Biochemist: The target is a Rieske (2Fe-2S) protein from Halobacteria, possibly a single domain of it.

Target sequence: MSEYEVASVDDVDDGERVTIQLEGREISVFNLDGEYKAYNNWCAHQAGPACEGNVTGTTEVEYDRETTELELNYCREGEILNCPWHGWEYDLTSGECLSRQGVKLPEYPTEVRDGTIYVTL

Starting minibinder sequence: GREEFRRRLRELGRRVERLARAVAQAIRRFREEEEIYRSAAFYYARLRNAIRLYREEGIPEEEMFNYFRSVYEDTLEDPVMAEALRRLQQ

Backbone model:
Amino acid sequence: MSEYEVASVDDVDDGERVTIQLEGREISVFNLDGEYKAYNNWCAHQAGPACEGNVTGTTEVEYDRETTELELNYCREGEILNCPWHGWEYDLTSGECLSRQGVKLPEYPTEVRDGTIYVTL
Amino acid sequence: GREEFRRRLRELGRRVERLARAVAQAIRRFREEEEIYRSAAFYYARLRNAIRLYREEGIPEEEMFNYFRSVYEDTLEDPVMAEALRRLQQ
Repeated sequence: MSEYEVASVDDVDDGERVTIQLEGREISVFNLDGEYKAYNNWCAHQAGPACEGNVTGTTEVEYDRETTELELNYCREGEILNCPWHGWEYDLTSGECLSRQGVKLPEYPTEVRDGTIYVTL
Repeated sequence: GREEFRRRLRELGRRVERLARAVAQAIRRFREEEEIYRSAAFYYARLRNAIRLYREEGIPEEEMFNYFRSVYEDTLEDPVMAEALRRLQQ
């Protein structure tokens, strides 16, 4: 396993990402409120470029048994990556796909040392 | 052309909205059937999120078409959801 210096924390503002090529893989490193997450730019749905997508929140549904109303709650702003090819949603905090149970973006370990972000392949 | 593509995008969006309404009816109709309820709630959230993206986020039209198509097909292809929608029509 190899460790790579990928960026200064000063170059990746909160809510932003940087994309790099490491060992023939395109990897994006997201700054999630000071936590850095590295994922392969590879959607499980036909290999689309997942990490080029918009980062948003997502919609959850609540059913009120008393009124029989369906309530929509927009939540998790800044945590959901939307693959631009087919709209599969990925939870950036875990890599897990919300659109398909048991599917994940390939994740790589990260570490910050002295203001520099490192990724391990 | 582009005008024809935009017309098709709008029509697909309306199909997604109609499907979302049908899924909402399935939630209400089958609320005591746990498997159906969970599947319908899941797909309703996905369909509504696609509608929100279309209305609010300025997604490029080609990507939006793909989003709508994917969520529409995924919903109809799910076996639990397909059965629920068939029963709703009875």

Structural biologist: All the structures and binding changes we discuss are computed predictions, not measurements.

Biochemist: The first candidate changes the binder's glutamate 63 and aspartate 74 to alanine, both in helix 3. Is predicted binding weaker or stronger?

Structural biologist: Neither acid has an identifiable partner, because the starting design, our baseline, has no reliable placement on the target. Predicted binding is about the same. Removing both charges leaves the placement unresolved, and the baseline stays.

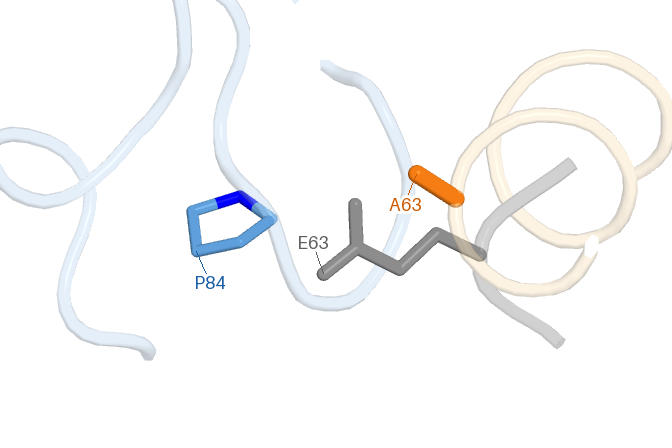
Glutamate 63 to alanine with target Pro84, showing the old side chain in gray, the new one in orange and the target in blue. In every panel, a dashed line is a polar contact in that particular model; the discussion ignores those that don't recur across predictions.

Biochemist: Next is arginine 48 to methionine in helix 2, where the arginine's partners are unknown. Pick the word for predicted binding: stronger or weaker?

Structural biologist: Neither; about equal. Methionine keeps a long side chain without the charge, but the binder's position remains uncertain.

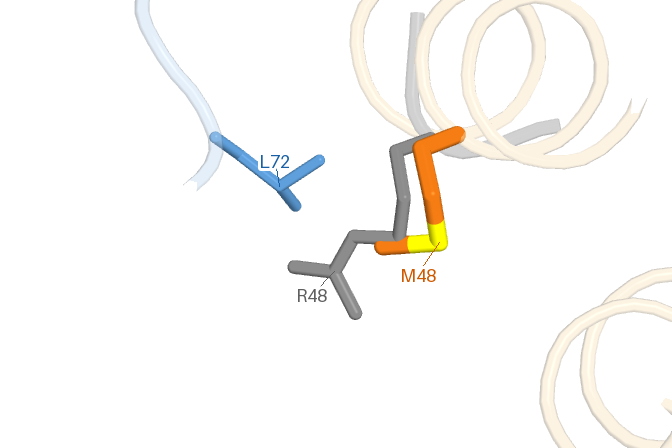
Arginine 48 to methionine, with target Leu72.

Biochemist: Ser70, in binder helix 3, also lacks assignable contacts. Is binding expected to be preserved with serine 70 to aspartate?

Structural biologist: No, it's reduced in the prediction. The added negative charge may be unwelcome, but no trustworthy complex shows why.

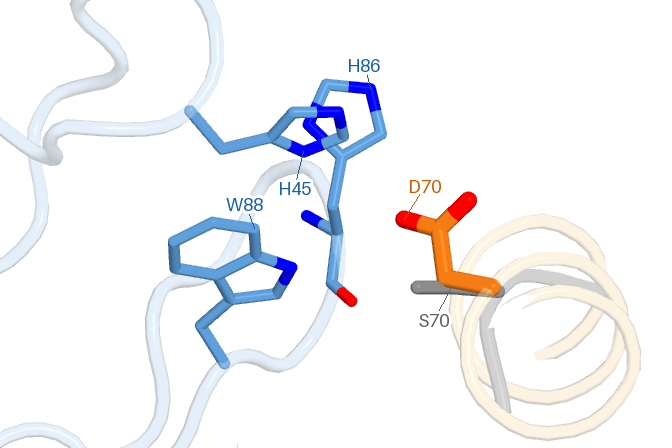
Serine 70 to aspartate, with target His45, His86 and Trp88.

Biochemist: Take alanine 24 to tryptophan in helix 1 with arginine 46 to isoleucine in helix 2, again without known contacts. Weaker or stronger?

Structural biologist: Predicted to be weaker. Both replacements add hydrophobic surface, but the docking is unclear and their effects can't be separated.

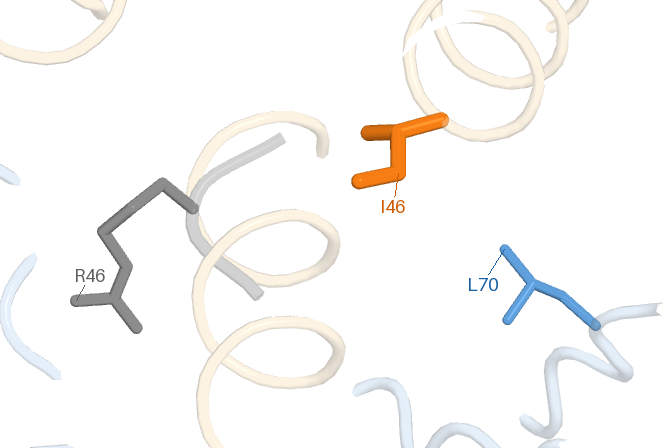
Arginine 46 to isoleucine, with target Leu70 and the old binder superimposed on the new pose.

Biochemist: How about tyrosine 43 to phenylalanine in helix 2? The tyrosine has no established partner. Which word fits, stronger or weaker?

Structural biologist: Weaker, as modelled. Only a hydroxyl is removed, which suggests it contributes something, though I can't tie it to a contact.

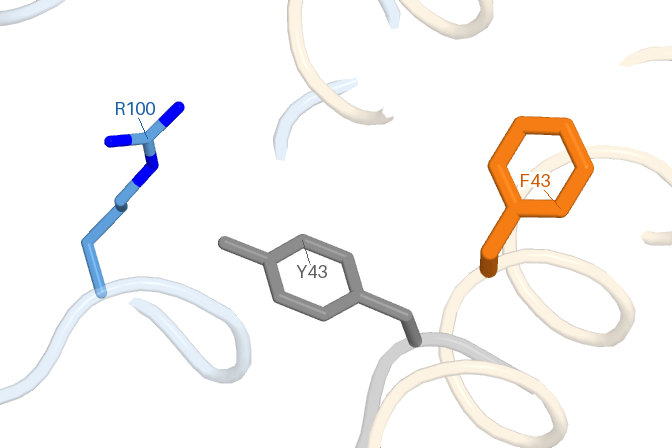
Tyrosine 43 to phenylalanine, with target Arg100.

Biochemist: This candidate pairs alanine 45 to leucine in helix 2 with glutamate 63 to alanine in helix 3. The original contacts are undefined. Is predicted binding preserved?

Structural biologist: No, it's reduced, and the pose is still doubtful. The replacement at 63 also appears in the neutral first candidate, so I suspect leucine's bulk, but nothing isolates it.

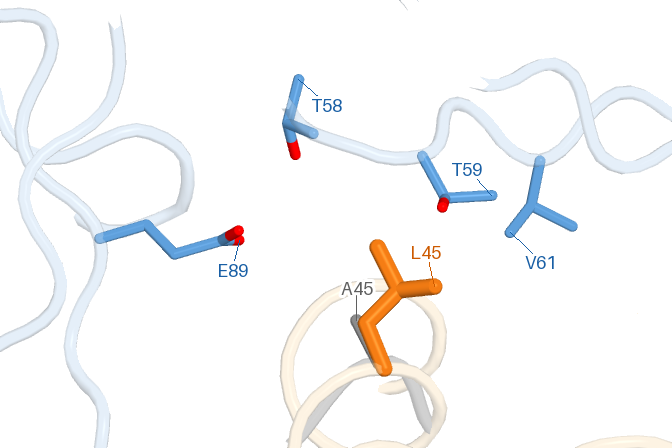
Alanine 45 to leucine, with target Thr58, Thr59, Val61 and Glu89 and the old binder overlaid on the new pose.

Biochemist: Now phenylalanine 42 to histidine in helix 2, plus valine 71 to isoleucine in helix 3, neither with clear partners beforehand. Weaker or stronger?

Structural biologist: Neither, by the prediction. With a more polar ring and a slightly larger branched side chain, the binder still finds no convincing site.

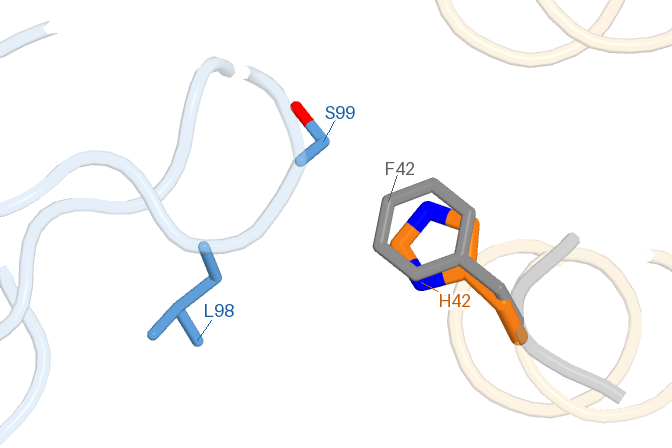
Phenylalanine 42 to histidine, with target Leu98 and Ser99.

Biochemist: For arginine 52 to valine in helix 2, the old contacts are likewise uncertain. Would you call it stronger or weaker?

Structural biologist: Computed binding is weaker. Valine branches close to the backbone and suits helices less well than arginine, a possible cause, but the pose is too unreliable to help.

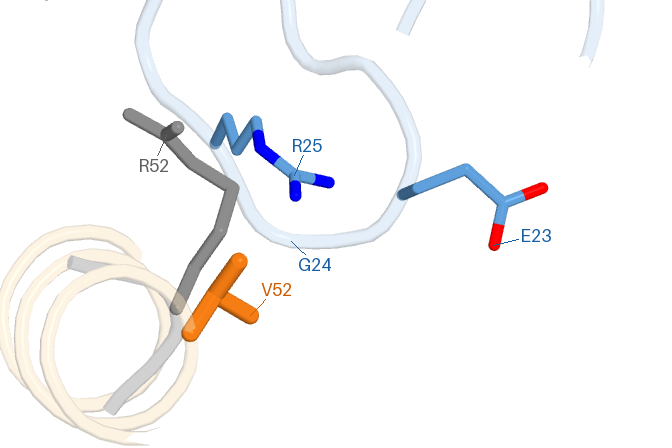
Arginine 52 to valine, with target Glu23, Gly24 and Arg25 and the old binder superimposed on the new pose.

Biochemist: Next is glycine 58 to arginine, in the loop between helices 2 and 3. The glycine has no assignable contact. Is binding preserved?

Structural biologist: Preserved and greatly improved, in the prediction, and the binder now has a defined position. Its Arg58 forms a salt bridge with target Glu77, hydrogen bonds to target Tyr74 and the Val55 backbone, and lies against target Thr56. Arginine offers reach, positive charge and hydrogen bond donors where glycine has no side chain, which probably anchors the loop. This becomes the baseline.

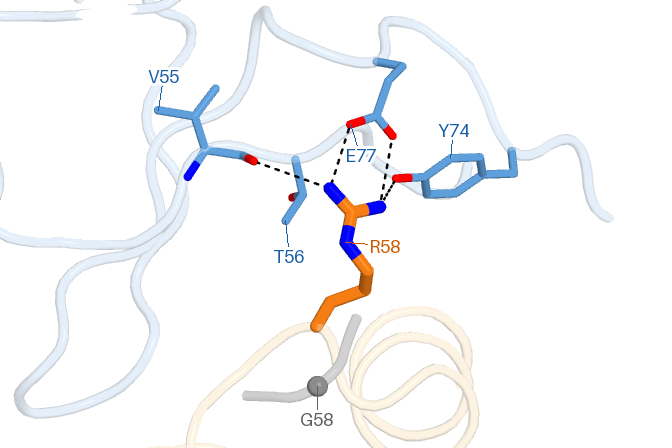
Glycine 58 to arginine, with target Val55, Thr56, Tyr74 and Glu77 and the old binder overlaid on the new pose.

Biochemist: Binder Ala41, in helix 2, just grazes target Val61. Weaker or stronger with alanine 41 to leucine?

Structural biologist: Predicted to be stronger. Leucine lightly brushes both Val61 and Leu70 on the target's strands, while binder Arg58 loses its hydrogen bond to target Val55. Better coverage of a hydrophobic patch may help, though such faint contacts explain the gain only partly. Leu41 joins the baseline.

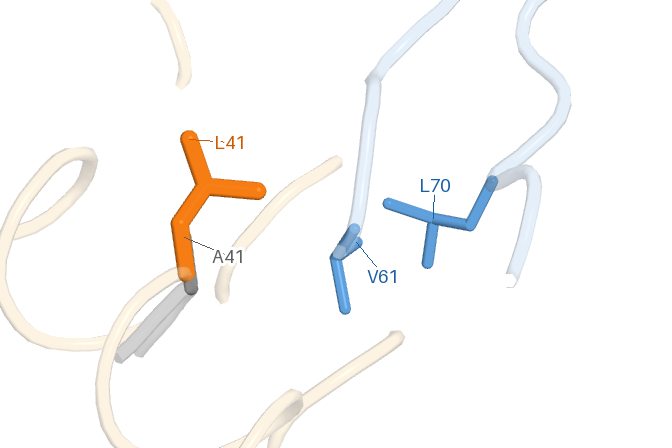
Alanine 41 to leucine, with target Val61 and Leu70.

Biochemist: Consider arginine 31 to alanine, in the loop after helix 1, with tyrosine 67 to lysine in helix 3. The arginine rests against target Tyr63. The tyrosine contacts target Gly87 and hydrogen bonds to target Glu89. Stronger or weaker?

Structural biologist: Stronger, as modelled. The backbone of binder Ala31 hydrogen bonds to target Arg65. Binder Lys67 stays against target Gly87, hydrogen bonds to its backbone and to target Asn82, and forms a salt bridge with target Glu89. Binder Ile59 loses contact with target Asn54. An amine plausibly suits that acidic, oxygen-rich site, but neither replacement can take sole credit. Both enter the baseline.

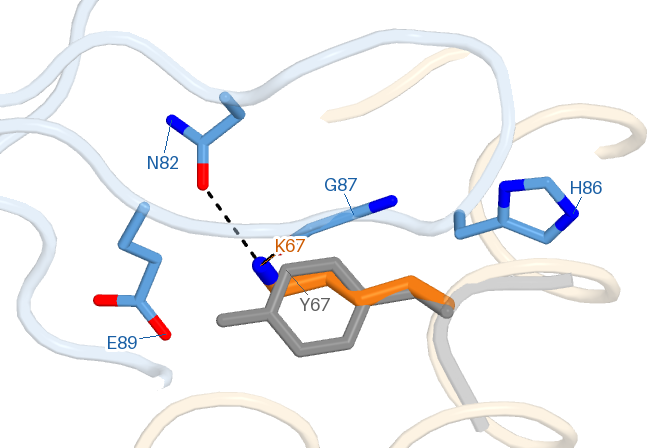
Tyrosine 67 to lysine, with target Asn82, His86, Gly87 and Glu89.

Biochemist: In binder helix 2, Phe42 leans on target Leu98 and Ser99, and Arg52 on target Tyr74. Is binding preserved with phenylalanine 42 to alanine and arginine 52 to histidine?

Structural biologist: Yes, predicted binding is essentially preserved. Histidine still meets Tyr74, while alanine has no consistent partner. Binder Arg46 gives up its polar links to target Thr58, Thr59 and Glu89 and touches target Ser99, and binder Ile59 regains target Asn54. The contacts don't make clear why the losses cost so little. The baseline is unchanged.

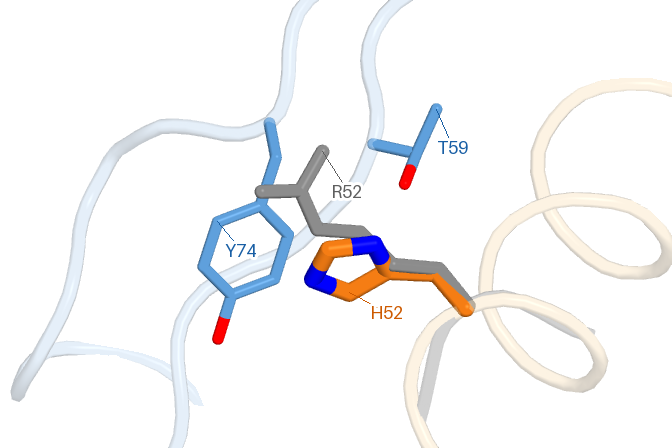
Arginine 52 to histidine, with target Thr59 and Tyr74.

Biochemist: The binder's loop residue Ile59 sits against target Asn82. Weaker or stronger with isoleucine 59 to leucine?

Structural biologist: Neither is expected. Leucine keeps that contact and adds target Asn54. Either of these similarly sized hydrophobic residues seems adequate, and isoleucine stays.

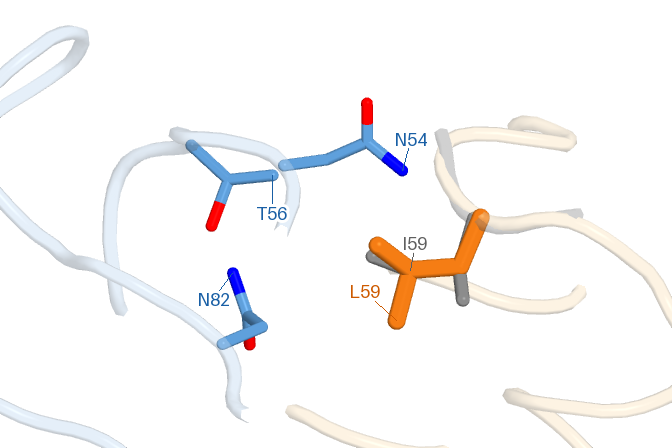
Isoleucine 59 to leucine, with target Asn54, Thr56 and Asn82.

Biochemist: Now asparagine 49 to lysine and arginine 52 to methionine, both in helix 2. The asparagine nestles against target Thr58 and Thr59, hydrogen bonding to Thr59's backbone and side chain and to target Glu89. The arginine contacts target Tyr74. Your pick, stronger or weaker?

Structural biologist: Far weaker in the prediction, so neither is kept. Lysine touches target Thr58, pairs with Glu89, and hydrogen bonds to the target's Thr56, Asn82 and Gly57 backbone, but has no link to Thr59. Methionine retains Tyr74. Binder Arg46 loses its Thr59 backbone bond, and binder Arg58 and Ile59 lose packing with target Thr56 and Asn82, respectively. Since position 52 accepts histidine in this pose, I suspect the long lysine disrupts a closely fitted network, although methionine may contribute.

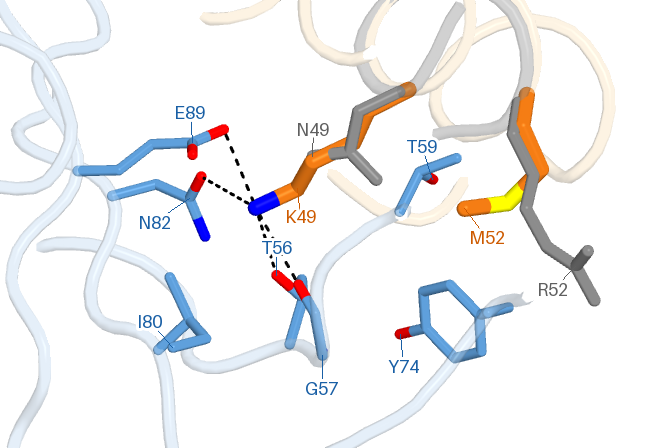
Asparagine 49 to lysine and arginine 52 to methionine, with target Thr56, Gly57, Thr59, Tyr74, Asn82 and Glu89.

Biochemist: Binder Ala31 bonds to target Arg65 through the loop's backbone. Does binding hold with alanine 31 to tyrosine?

Structural biologist: Yes, it's computed to be essentially preserved. The ring lies against target Tyr63 and Arg65, while binder Tyr37 loses its Arg65 contact. That may be an even trade, and the baseline keeps alanine.

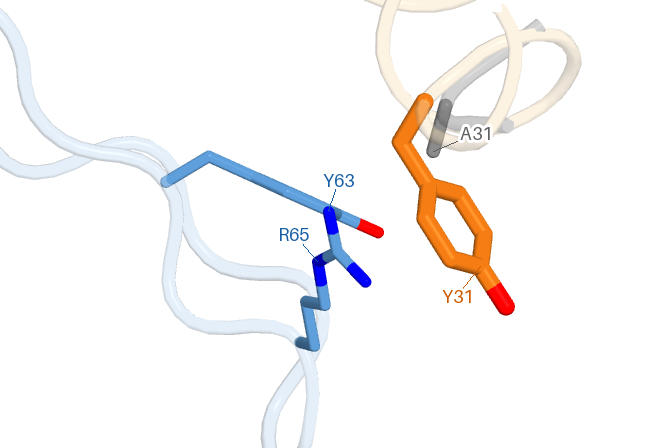
Alanine 31 to tyrosine, with target Tyr63 and Arg65.

Biochemist: Take asparagine 49 to tyrosine in helix 2 with asparagine 66 to valine in helix 3. Binder Asn49 engages target Thr58, Thr59 and Glu89, while binder Asn66 only skims target Pro84, Trp85 and His86. Weaker or stronger?

Structural biologist: Predicted to be much weaker, so the baseline stands. Tyrosine spreads over target Gly57, Thr58, Thr59 and Glu89, but its hydrogen bonds go to the target's Thr56, Asn82 and Gly57 backbone. Valine packs against target His86, binder Ser70 stops doing so, and binder Asp74 gains a salt bridge with target Arg100. Like lysine, tyrosine forfeits the hydrogen bonds to Thr59. That suggests the compact amide matters, though position 49 never changes alone.

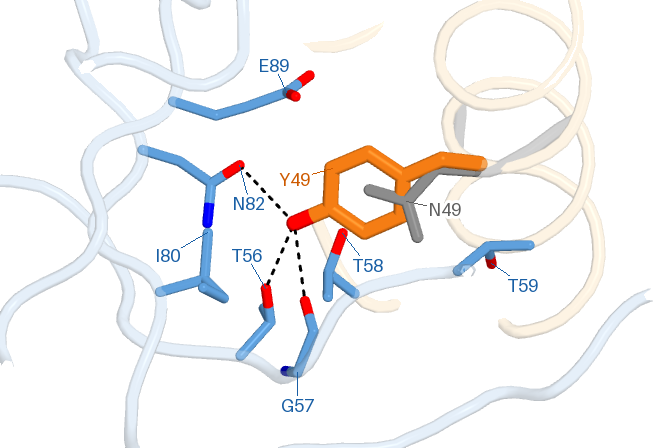
Asparagine 49 to tyrosine, with target Thr56, Gly57, Thr58, Thr59, Asn82 and Glu89.

Biochemist: What about alanine 31 to glutamine, at the loop position whose backbone bonds to target Arg65: stronger or weaker?

Structural biologist: Neither; predicted binding is about equal. Glutamine keeps that bond, touches target Tyr63 and Arg65, and hydrogen bonds to Tyr63. Binder Arg28 gains packing with target Thr68, and binder Glu34 a salt bridge with Arg65. These polar contacts may only repay the cost of shedding water. Alanine stays.

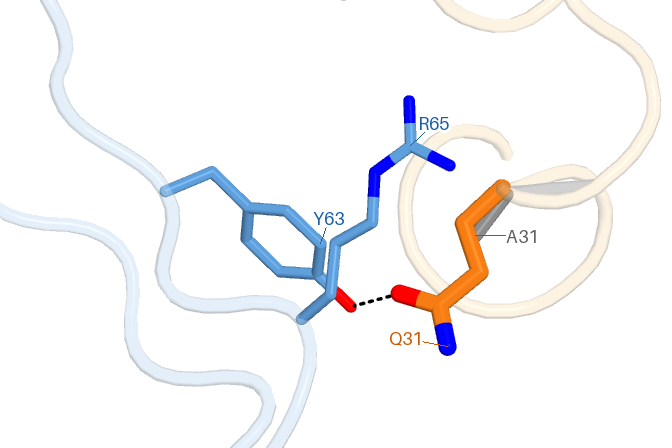
Alanine 31 to glutamine, with target Tyr63 and Arg65.

Biochemist: Which candidate ranks best overall?

Structural biologist: The one combining glycine 58 to arginine, alanine 41 to leucine, arginine 31 to alanine and tyrosine 67 to lysine. It has a confidently modelled interface and far better predicted binding than the start.

Its sequence: GREEFRRRLRELGRRVERLARAVAQAIRRFAEEEEIYRSALFYYARLRNAIRLYREERIPEEEMFNKFRSVYEDTLEDPVMAEALRRLQQ

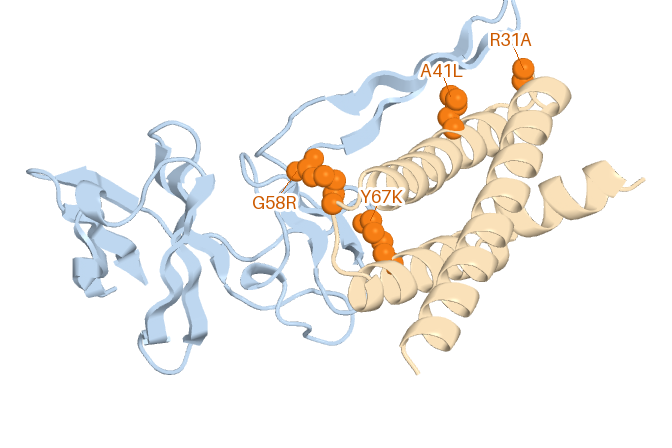
The final complex, with the target in pale blue, the binder in pale orange and side chains that differ from the start as orange spheres.

Biochemist: So what does this target want from a binder?

Structural biologist: The predictions favor long, positive side chains facing two target acids: binder Arg58 at Glu77, the clearest single gain, and binder Lys67 at Glu89, supported as part of a pair. On helix 2, they favor a compact hydrogen bonding residue, Asn49, against target Thr59 and Glu89.

Beside that polar region, the target's Val61, Leu70 and Leu72 appear to want hydrophobic cover, supplied by binder Ile27, Leu41, Tyr44 and the small Ala45. Binder Tyr37 adds packing at target Tyr63 and Arg65, and binder Ser70 bonds to the backbone of target His86.

Binder positions 31 and 42 look tolerant, and 59 takes isoleucine or leucine. The predictions argue against long or bulky residues at 49, and, with less structural support, against aspartate at 70, phenylalanine at 43 and valine at 52. They favor keeping the hydrogen bonds from binder Asn49 to target Thr59 over adding contacts around them.